The target is a DUF5655 domain-containing protein from Bacillota.

Target sequence: MSERDNKLNIIEQFKILIKSIDKYDRHYYYLDLKNKKKPALIVMQLSHTGNGYINGSYVNTSAYKTTKAGDINIKNLTDAEIIQLIDEAIHNLT

Starting nanobody (VHH), numbered sequentially: EVQVVESGGGLVQPGGSLRLSCAASGFSFRTDLLGMGWYRQAPGNQHERVAIIGYNGITNYPDSVKGRFTISRDNAKNTGYLQMNSLKSEDTAVYYCAAFKRGSPVKEYWGQGTQVTVSS

A model of the two together, with the target as the first chain:
């Protein structure tokens, strides 16, 4: 199983998330928000190499290195770190 | 002190079944568990996750074990389980349980491992 497939497997435990795939085969995961026109982008640009990002706008990023946009690269995060960050983002938005 | 201890490994013939247990102490599944996973490592290989269960009970498996392995847990007993059916020689490995405790930072607690050997 590839590094990306391992991450897809973990992220897809969160059945409330809606998946989208762009023309470059990068995976995105969104949370539909009650009474909002636009869903919240939680996980973005998950590529075949296992690079991808959790949207830092929805989580406490103080323990993580962030991109210029404030997002957390998940390539080298543990399973537990990815699970907790996604769970935190969903909790904060719902 | 948090501890996680696996049991239930052993020698089994191809096509056989085993049930692994993962007993946790020192924290409560009901209040603190983020999730649990079962991982395996054969000599010369990296750890492979073979099952994961979230605090909400949702499970996931890689294709290599899907349909054959089932993860479950009993929150009242602070114990997780891995039911392994239709075992194959390629399932031979040391199996590790990991329990993920909510926190800042999140905490991972790993057991010592239990050997599973599938051989005729």
């Amino acid at each position: 199983m590839s590094e990306r497939d391992n991450k897809l497997n973990i992220i897809e435990q969160f059945k409330i998330l809606i998946k989208s795939i762009d023309k470059y085969d990068r995976h995105y995961y969104y949370l539909d928000l009650k009474n909002k026109k636009k869903p919240a982008l939680i996980v973005m640009q998950l590529s075949h190499t296992g690079n991808g990002y959790i949207n830092g706008s929805y989580v406490n990023t103080s323990a993580y290195k962030t991109t210029k946009a404030g997002d957390i690269n998940i390539k080298n995060l543990t399973d537990a770190e990815i699970i907790q960050l996604i769970d935190e983002a969903i909790h904060n938005l719902t | 002190e948090v501890q996680v201890v696996e049991s239930g490994g052993g020698l089994v013939q191809p096509g056989g079944s085993l049930r692994l247990s993962c007993a946790a102490s020192g924290f409560s599944f009901r209040t603190d568990l983020l999730g649990m996973g079962w991982y395996r490592q054969a000599p010369g290989n990296q750890h492979e996750r073979v099952a994961i269960i979230g605090y909400n009970g949702i499970t996931n498996y890689p294709d290599s074990v899907k349909g054959r392995f089932t993860i479950s847990r009993d929150n009242a007993k602070n114990t997780g389980y891995l039911q392994m059916n239709s075992l194959k020689s390629e399932d031979t490995a040391v199996y590790y349980c990991a329990a993920f405790k909510r926190g800042s930072p999140v905490k991972e607690y790993w057991g010592q491992g239990t050997q599973v050997t599938v051989s005729s």

All structures and binding changes here are computational predictions, not measurements.

The first step introduces L33F and I58S into the nanobody, a pair that seems highly favorable to predicted binding. Position 33 in CDR1 has no stable target contact with either side chain. In CDR2, I58 lies against target Q13 and K15, with a backbone hydrogen bond to Q13, whereas serine only grazes them. Nearby, binder T59 gains a backbone hydrogen bond to K15 and binder N60 meets Q13; in CDR3, E108 bonds to the backbone of target A80. The smaller serine may let its neighbors settle closer, but neither mutation can be credited alone. Both pass into the incumbent, the best design so far.

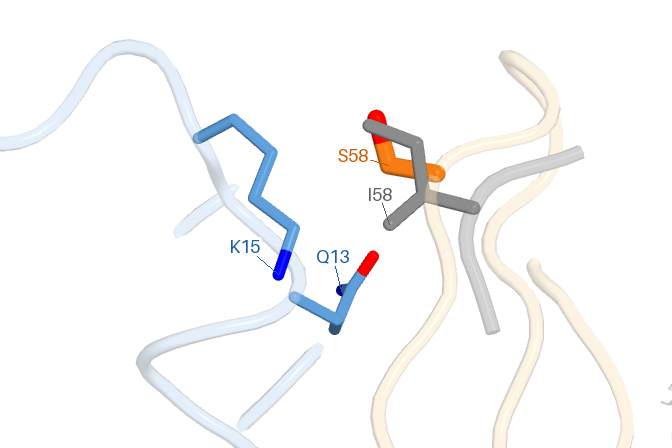
I58S beside target Q13 and K15, with the old side chain gray, the new one orange and target residues blue. The close-ups each come from a single predicted structure, whose polar contacts are dashed; the text counts only contacts that most of the models share.

The next step combines G54T and F100R: predicted binding falls sharply. In the incumbent, G54 of CDR2 skims target Q13, and F100 of CDR3 rests on the target's helical A80 and I83. The variant cannot be placed reliably. A charged arginine plausibly suits that nonpolar patch poorly, although the threonine may contribute.

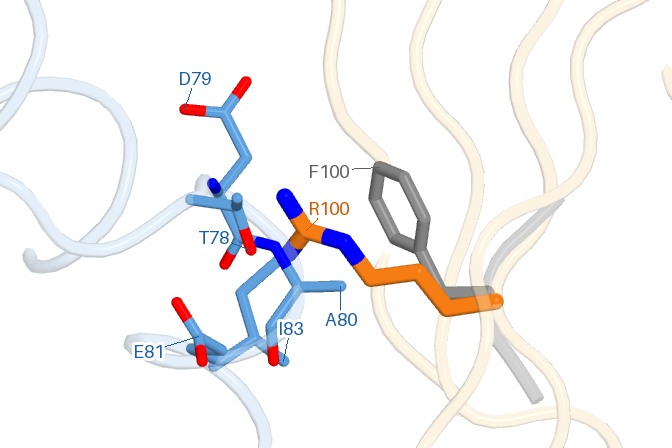
F100R, overlaid on the earlier pose, with target T78, D79, A80, E81 and I83.

The variant carrying N60Q and R102H is expected to bind far less avidly than the incumbent. Binder N60 hydrogen-bonds to the backbone of target N9 and contacts N9 and Q13, while R102 in CDR3 forms a salt bridge with target D87. No dependable pose emerges for the variant. Glutamine may overreach, and the shorter, mostly neutral histidine would be a poor partner for aspartate, but their effects are not separated.

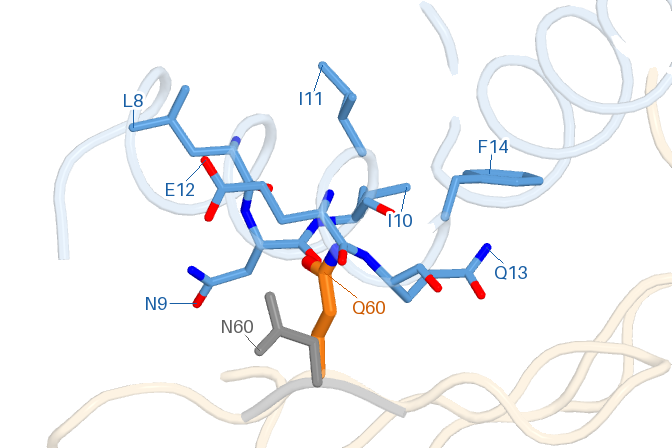
N60Q, overlaid on the earlier pose, with target residues L8 through F14.

It seems that V106L, placed in the incumbent, is unfavorable to modelled binding. Both side chains at this CDR3 position touch target A80, E81 and Q84, though binder E108 loses its bond to the A80 backbone. Leucine reaches no new partner, and its extra length may fit less comfortably against the helix.

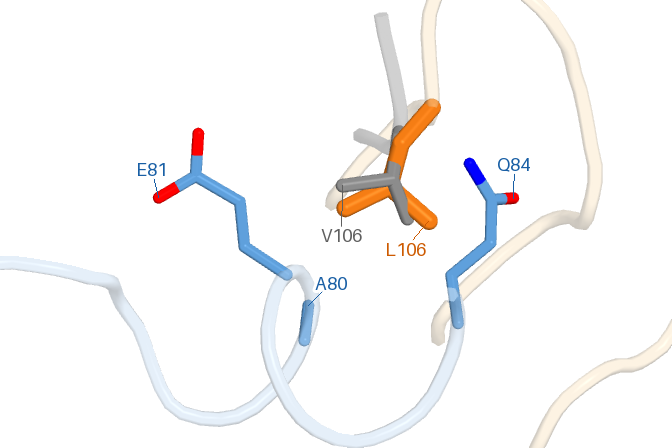
V106L with target A80, E81 and Q84.

With E108D, computed binding drops steeply. The binder's glutamate hydrogen-bonds to target T78 and the A80 backbone and leans on A80; aspartate engages only T78. Elsewhere, framework R49 shifts its packing from target I10 to N6, binder F100 picks up target D79, and binder I52 leaves target Q13 and I83. Since the charge is unchanged, reach appears to matter here.

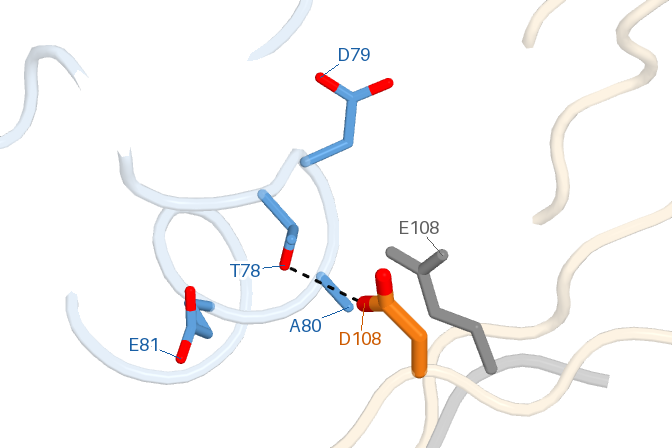
E108D with target T78, D79, A80 and E81.

The F100L variant is predicted to bind much more weakly than the incumbent. Where the binder's phenylalanine covers target A80 and I83, leucine yields no trustworthy pose. Hydrophobicity alone seems insufficient, suggesting a need for the broad, flat ring.

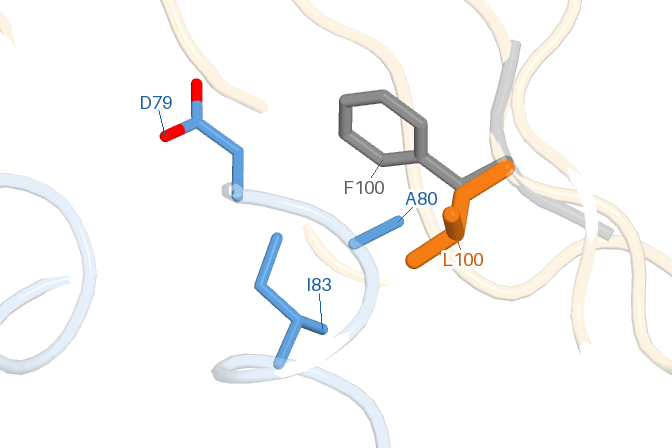
F100L, overlaid on the earlier pose, with target D79, A80 and I83.

D32G appears favorable to predicted binding. Neither residue at this CDR1 position holds a lasting target contact, and binder E108 loses its bond to the backbone of target A80, so the contacts do not explain the gain. Glycine may relax the loop, or removing a negative charge may help opposite an acidic surface. D32G joins L33F and I58S in the incumbent.

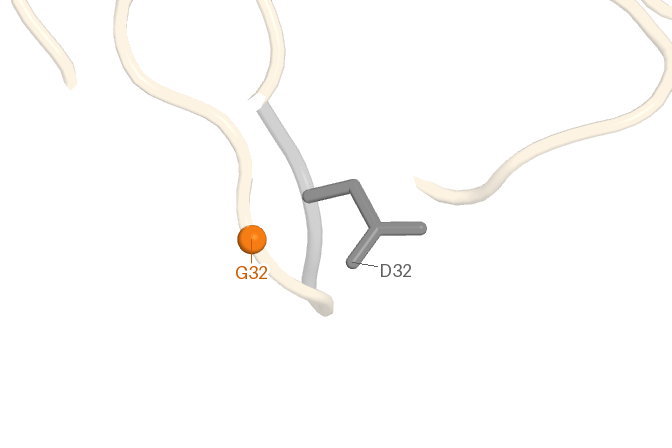
D32G, with no target residue close enough to draw.

For S58N together with G103F, modelled binding goes down markedly. Binder S58 sits against target Q13; asparagine instead bonds to the Q13 backbone and touches target K15. Position 103 in CDR3 keeps its backbone hydrogen bond to target Q84, and binder Y55 gains a bond to target D87. These contacts do not account for the decline. One possibility is that a bulky replacement for glycine strains CDR3.

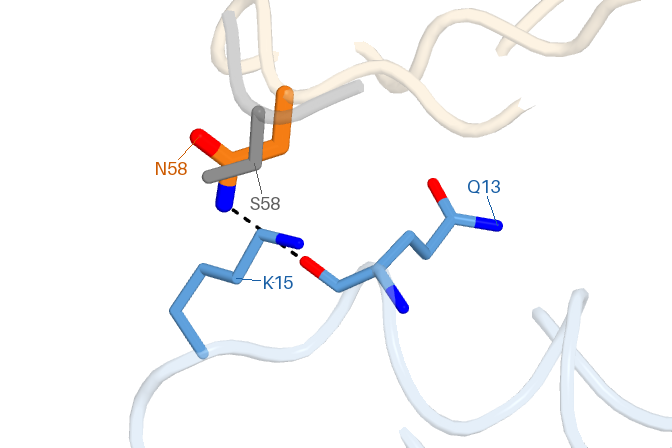
S58N with target Q13 and K15.

The R30A variant is expected to bind about as well as the incumbent. Neither arginine nor alanine at this CDR1 site engages the target consistently, which fits a position outside the interface. The mutation is not carried forward.

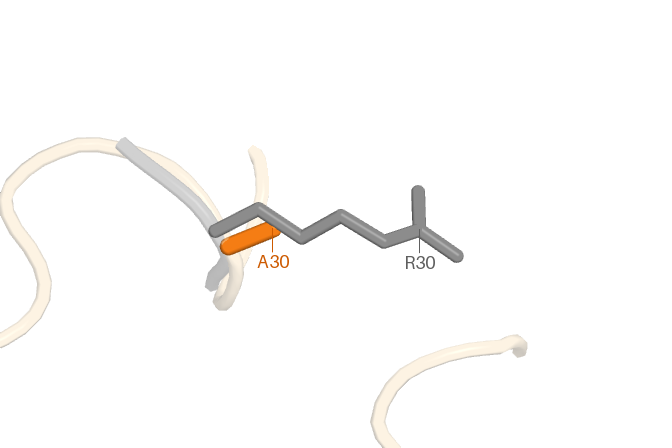
R30A, with no target residue near enough to show.

Together, I52T and Y61H seem strongly unfavorable to computed binding. In CDR2, I52 contacts target I10, Q13 and I83; threonine keeps I10 and hydrogen-bonds to Q13 but no longer reaches I83. Binder position 61 retains its backbone bond to target N9. Binder T59 and P62 lose target K15 and M1, respectively, while binder R49 adds packing against target D79. A polar bond may be poor compensation for nonpolar contact, though the histidine could share the blame.

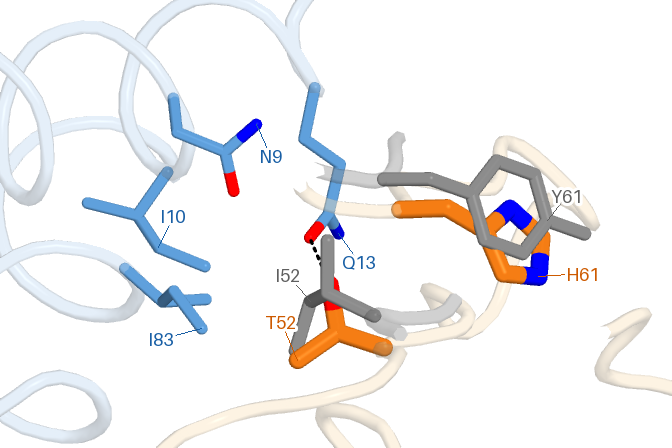
I52T and Y61H with target N9, I10, Q13 and I83.

The next step pairs L34F with G103S: predicted binding decreases greatly. L34 in CDR1 lies against target Q84 and D87, and the backbone of binder G103 bonds to Q84. The variant docks differently, with neither new residue in steady contact. Crowding by the ring or an altered CDR3 backbone could each dislodge the binder from this helix.

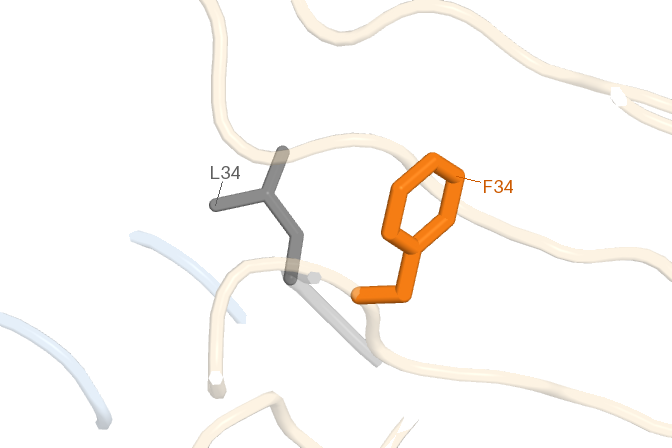
L34F, with the earlier binder overlaid on the variant's pose and no target residue close enough to draw.

The G103K variant is predicted to bind less avidly than the incumbent. The backbone hydrogen bond to target Q84 survives, and lysine adds no contact. As with the paired mutations at this site, the cost may lie in losing glycine's small size and conformational freedom.

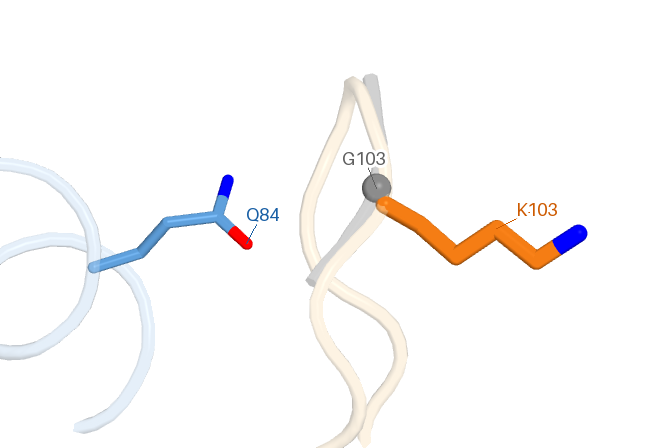
G103K with target Q84.

It seems that N60M with F100Y is very unfavorable to modelled binding. The incumbent uses N60 against target N9 and Q13 and F100 against target A80 and I83, but the variant's placement is uncertain. Methionine lacks the amide that can bond to the N9 backbone, and tyrosine brings a hydroxyl to a nonpolar patch; either could be responsible.

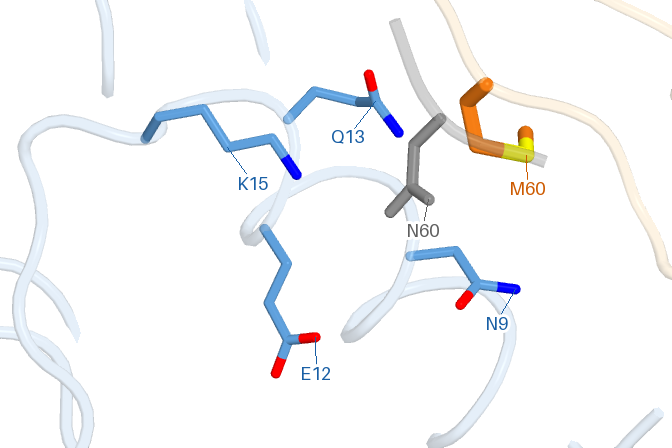
N60M with target N9, E12, Q13 and K15.

With N60Y alone, computed binding falls a long way. Tyrosine touches and hydrogen-bonds to target N9, but gives up asparagine's bond to that residue's backbone and its contact with target Q13. Binder R49, I52 and T59 lose contacts with target N9, Q13 and K15, respectively, although binder Y55 gains target D87. The replacements at position 60 together suggest a site suited to a compact amide.

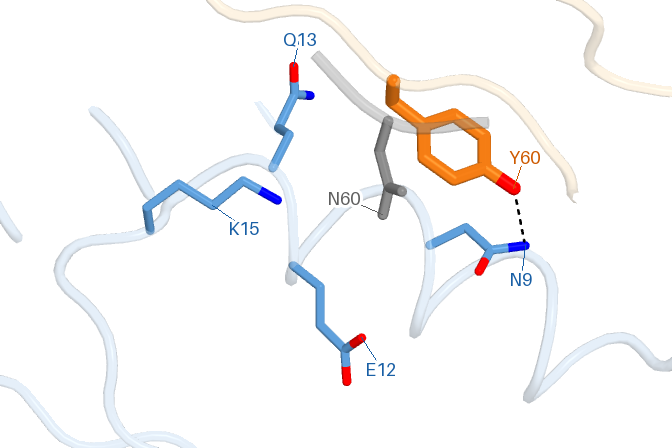
N60Y with target N9, E12, Q13 and K15.

The G54I variant is expected to bind more avidly than the incumbent. Glycine scarcely reaches target Q13, whereas isoleucine nestles against Q13, F14 and I83. Binder Y55 gains packing against target F14 and a hydrogen bond to target D87, and binder R49 leans on target D79. Binder R49, I52 and T59 lose the same contacts as in the preceding step, so those appear dispensable. Isoleucine probably fills a largely nonpolar gap, and it is carried forward.

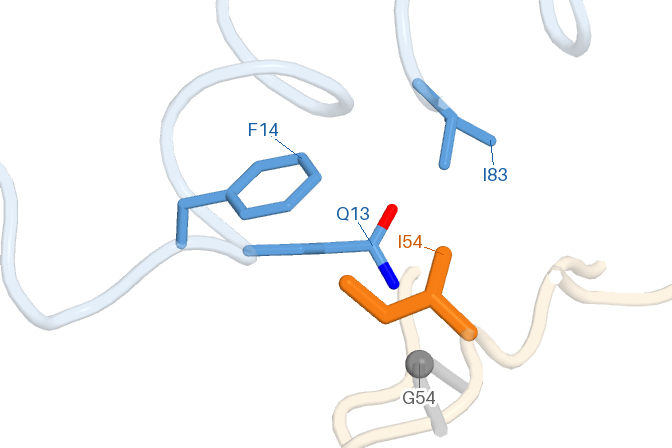
G54I with target Q13, F14 and I83.

K101R and S104P together appear inconsequential for predicted binding. In CDR3, position 101 only brushes target Q84 with either side chain, and position 104 finds no regular partner. Binder L34 loses contact with target D87 at no evident net cost. The incumbent stands.

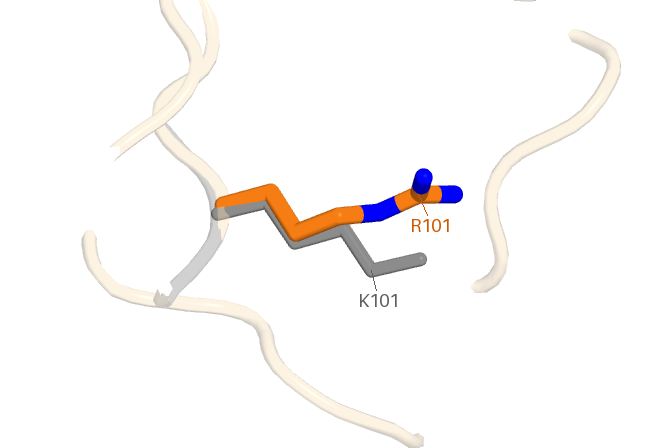
K101R, with no target residue near enough to draw.

For N56Y with F100L, modelled binding declines severely. In CDR2, N56 hydrogen-bonds to the backbone of target Q13; tyrosine instead rests on target F14, which binder Y55 loses. Backbone bonding to Q13 passes from binder S58 to T59 and N60. Leucine, like phenylalanine, touches target A80, but F100L was already damaging alone, so the effect of N56Y is unresolved.

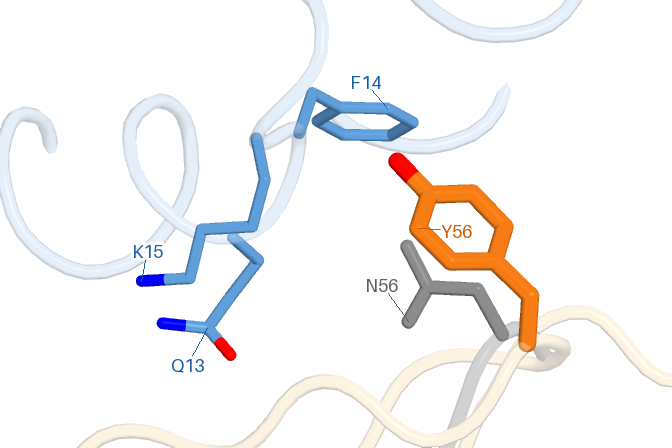
N56Y with target Q13, F14 and K15.

The F100I variant is predicted to bind far less tightly than the incumbent. Isoleucine preserves the contact with target A80, but binder E108 loses its hold on target T78, and binder R49 its packing against target D79. The phenyl ring may support the surrounding interface in a way that branched aliphatic side chains cannot.

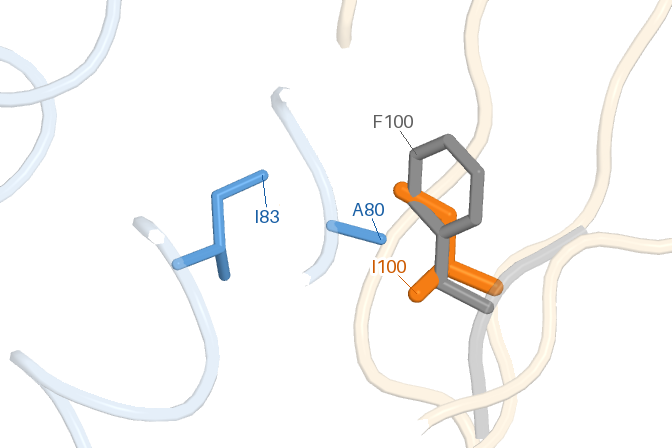
F100I with target A80 and I83.

The best design overall carries D32G, L33F, G54I and I58S. Its interface is modelled with confidence, and its predicted binding is far better than that of the starting nanobody.

Final sequence: EVQVVESGGGLVQPGGSLRLSCAASGFSFRTGFLGMGWYRQAPGNQHERVAIIIYNGSTNYPDSVKGRFTISRDNAKNTGYLQMNSLKSEDTAVYYCAAFKRGSPVKEYWGQGTQVTVSS

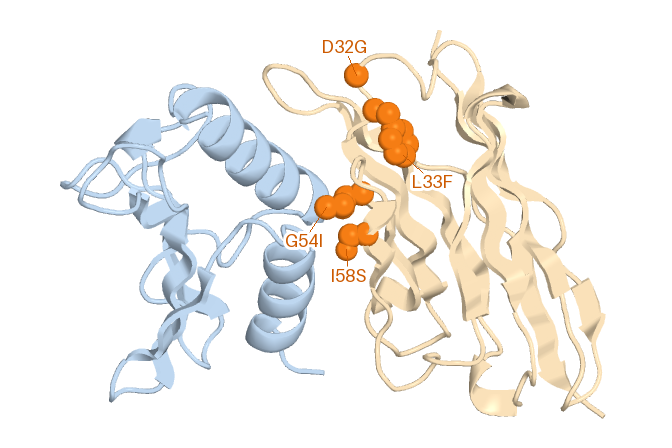
The final complex, with the target pale blue, the binder pale orange and side chains that differ from the start as orange spheres.

The predictions favor a binder that covers the target's I10, F14, A80 and I83 with well-fitted nonpolar side chains: isoleucine at 54 and probably 52, phenylalanine at 100 and valine at 106, with L34 alongside. Around these, they favor asparagine at 60 against target N9 and Q13, glutamate at 108 reaching target T78 and A80, and glycine at 103 bonding to target Q84. Binder Y39 and R49 meet target D79, and binder Y55 and R102 meet target D87, although none is tested alone. Glycine at 32 helps without steady contact, and F33 and S58 are supported only as a pair. The predictions disfavor replacing F100, enlarging N60 or V106, shortening E108, or adding a side chain at 103.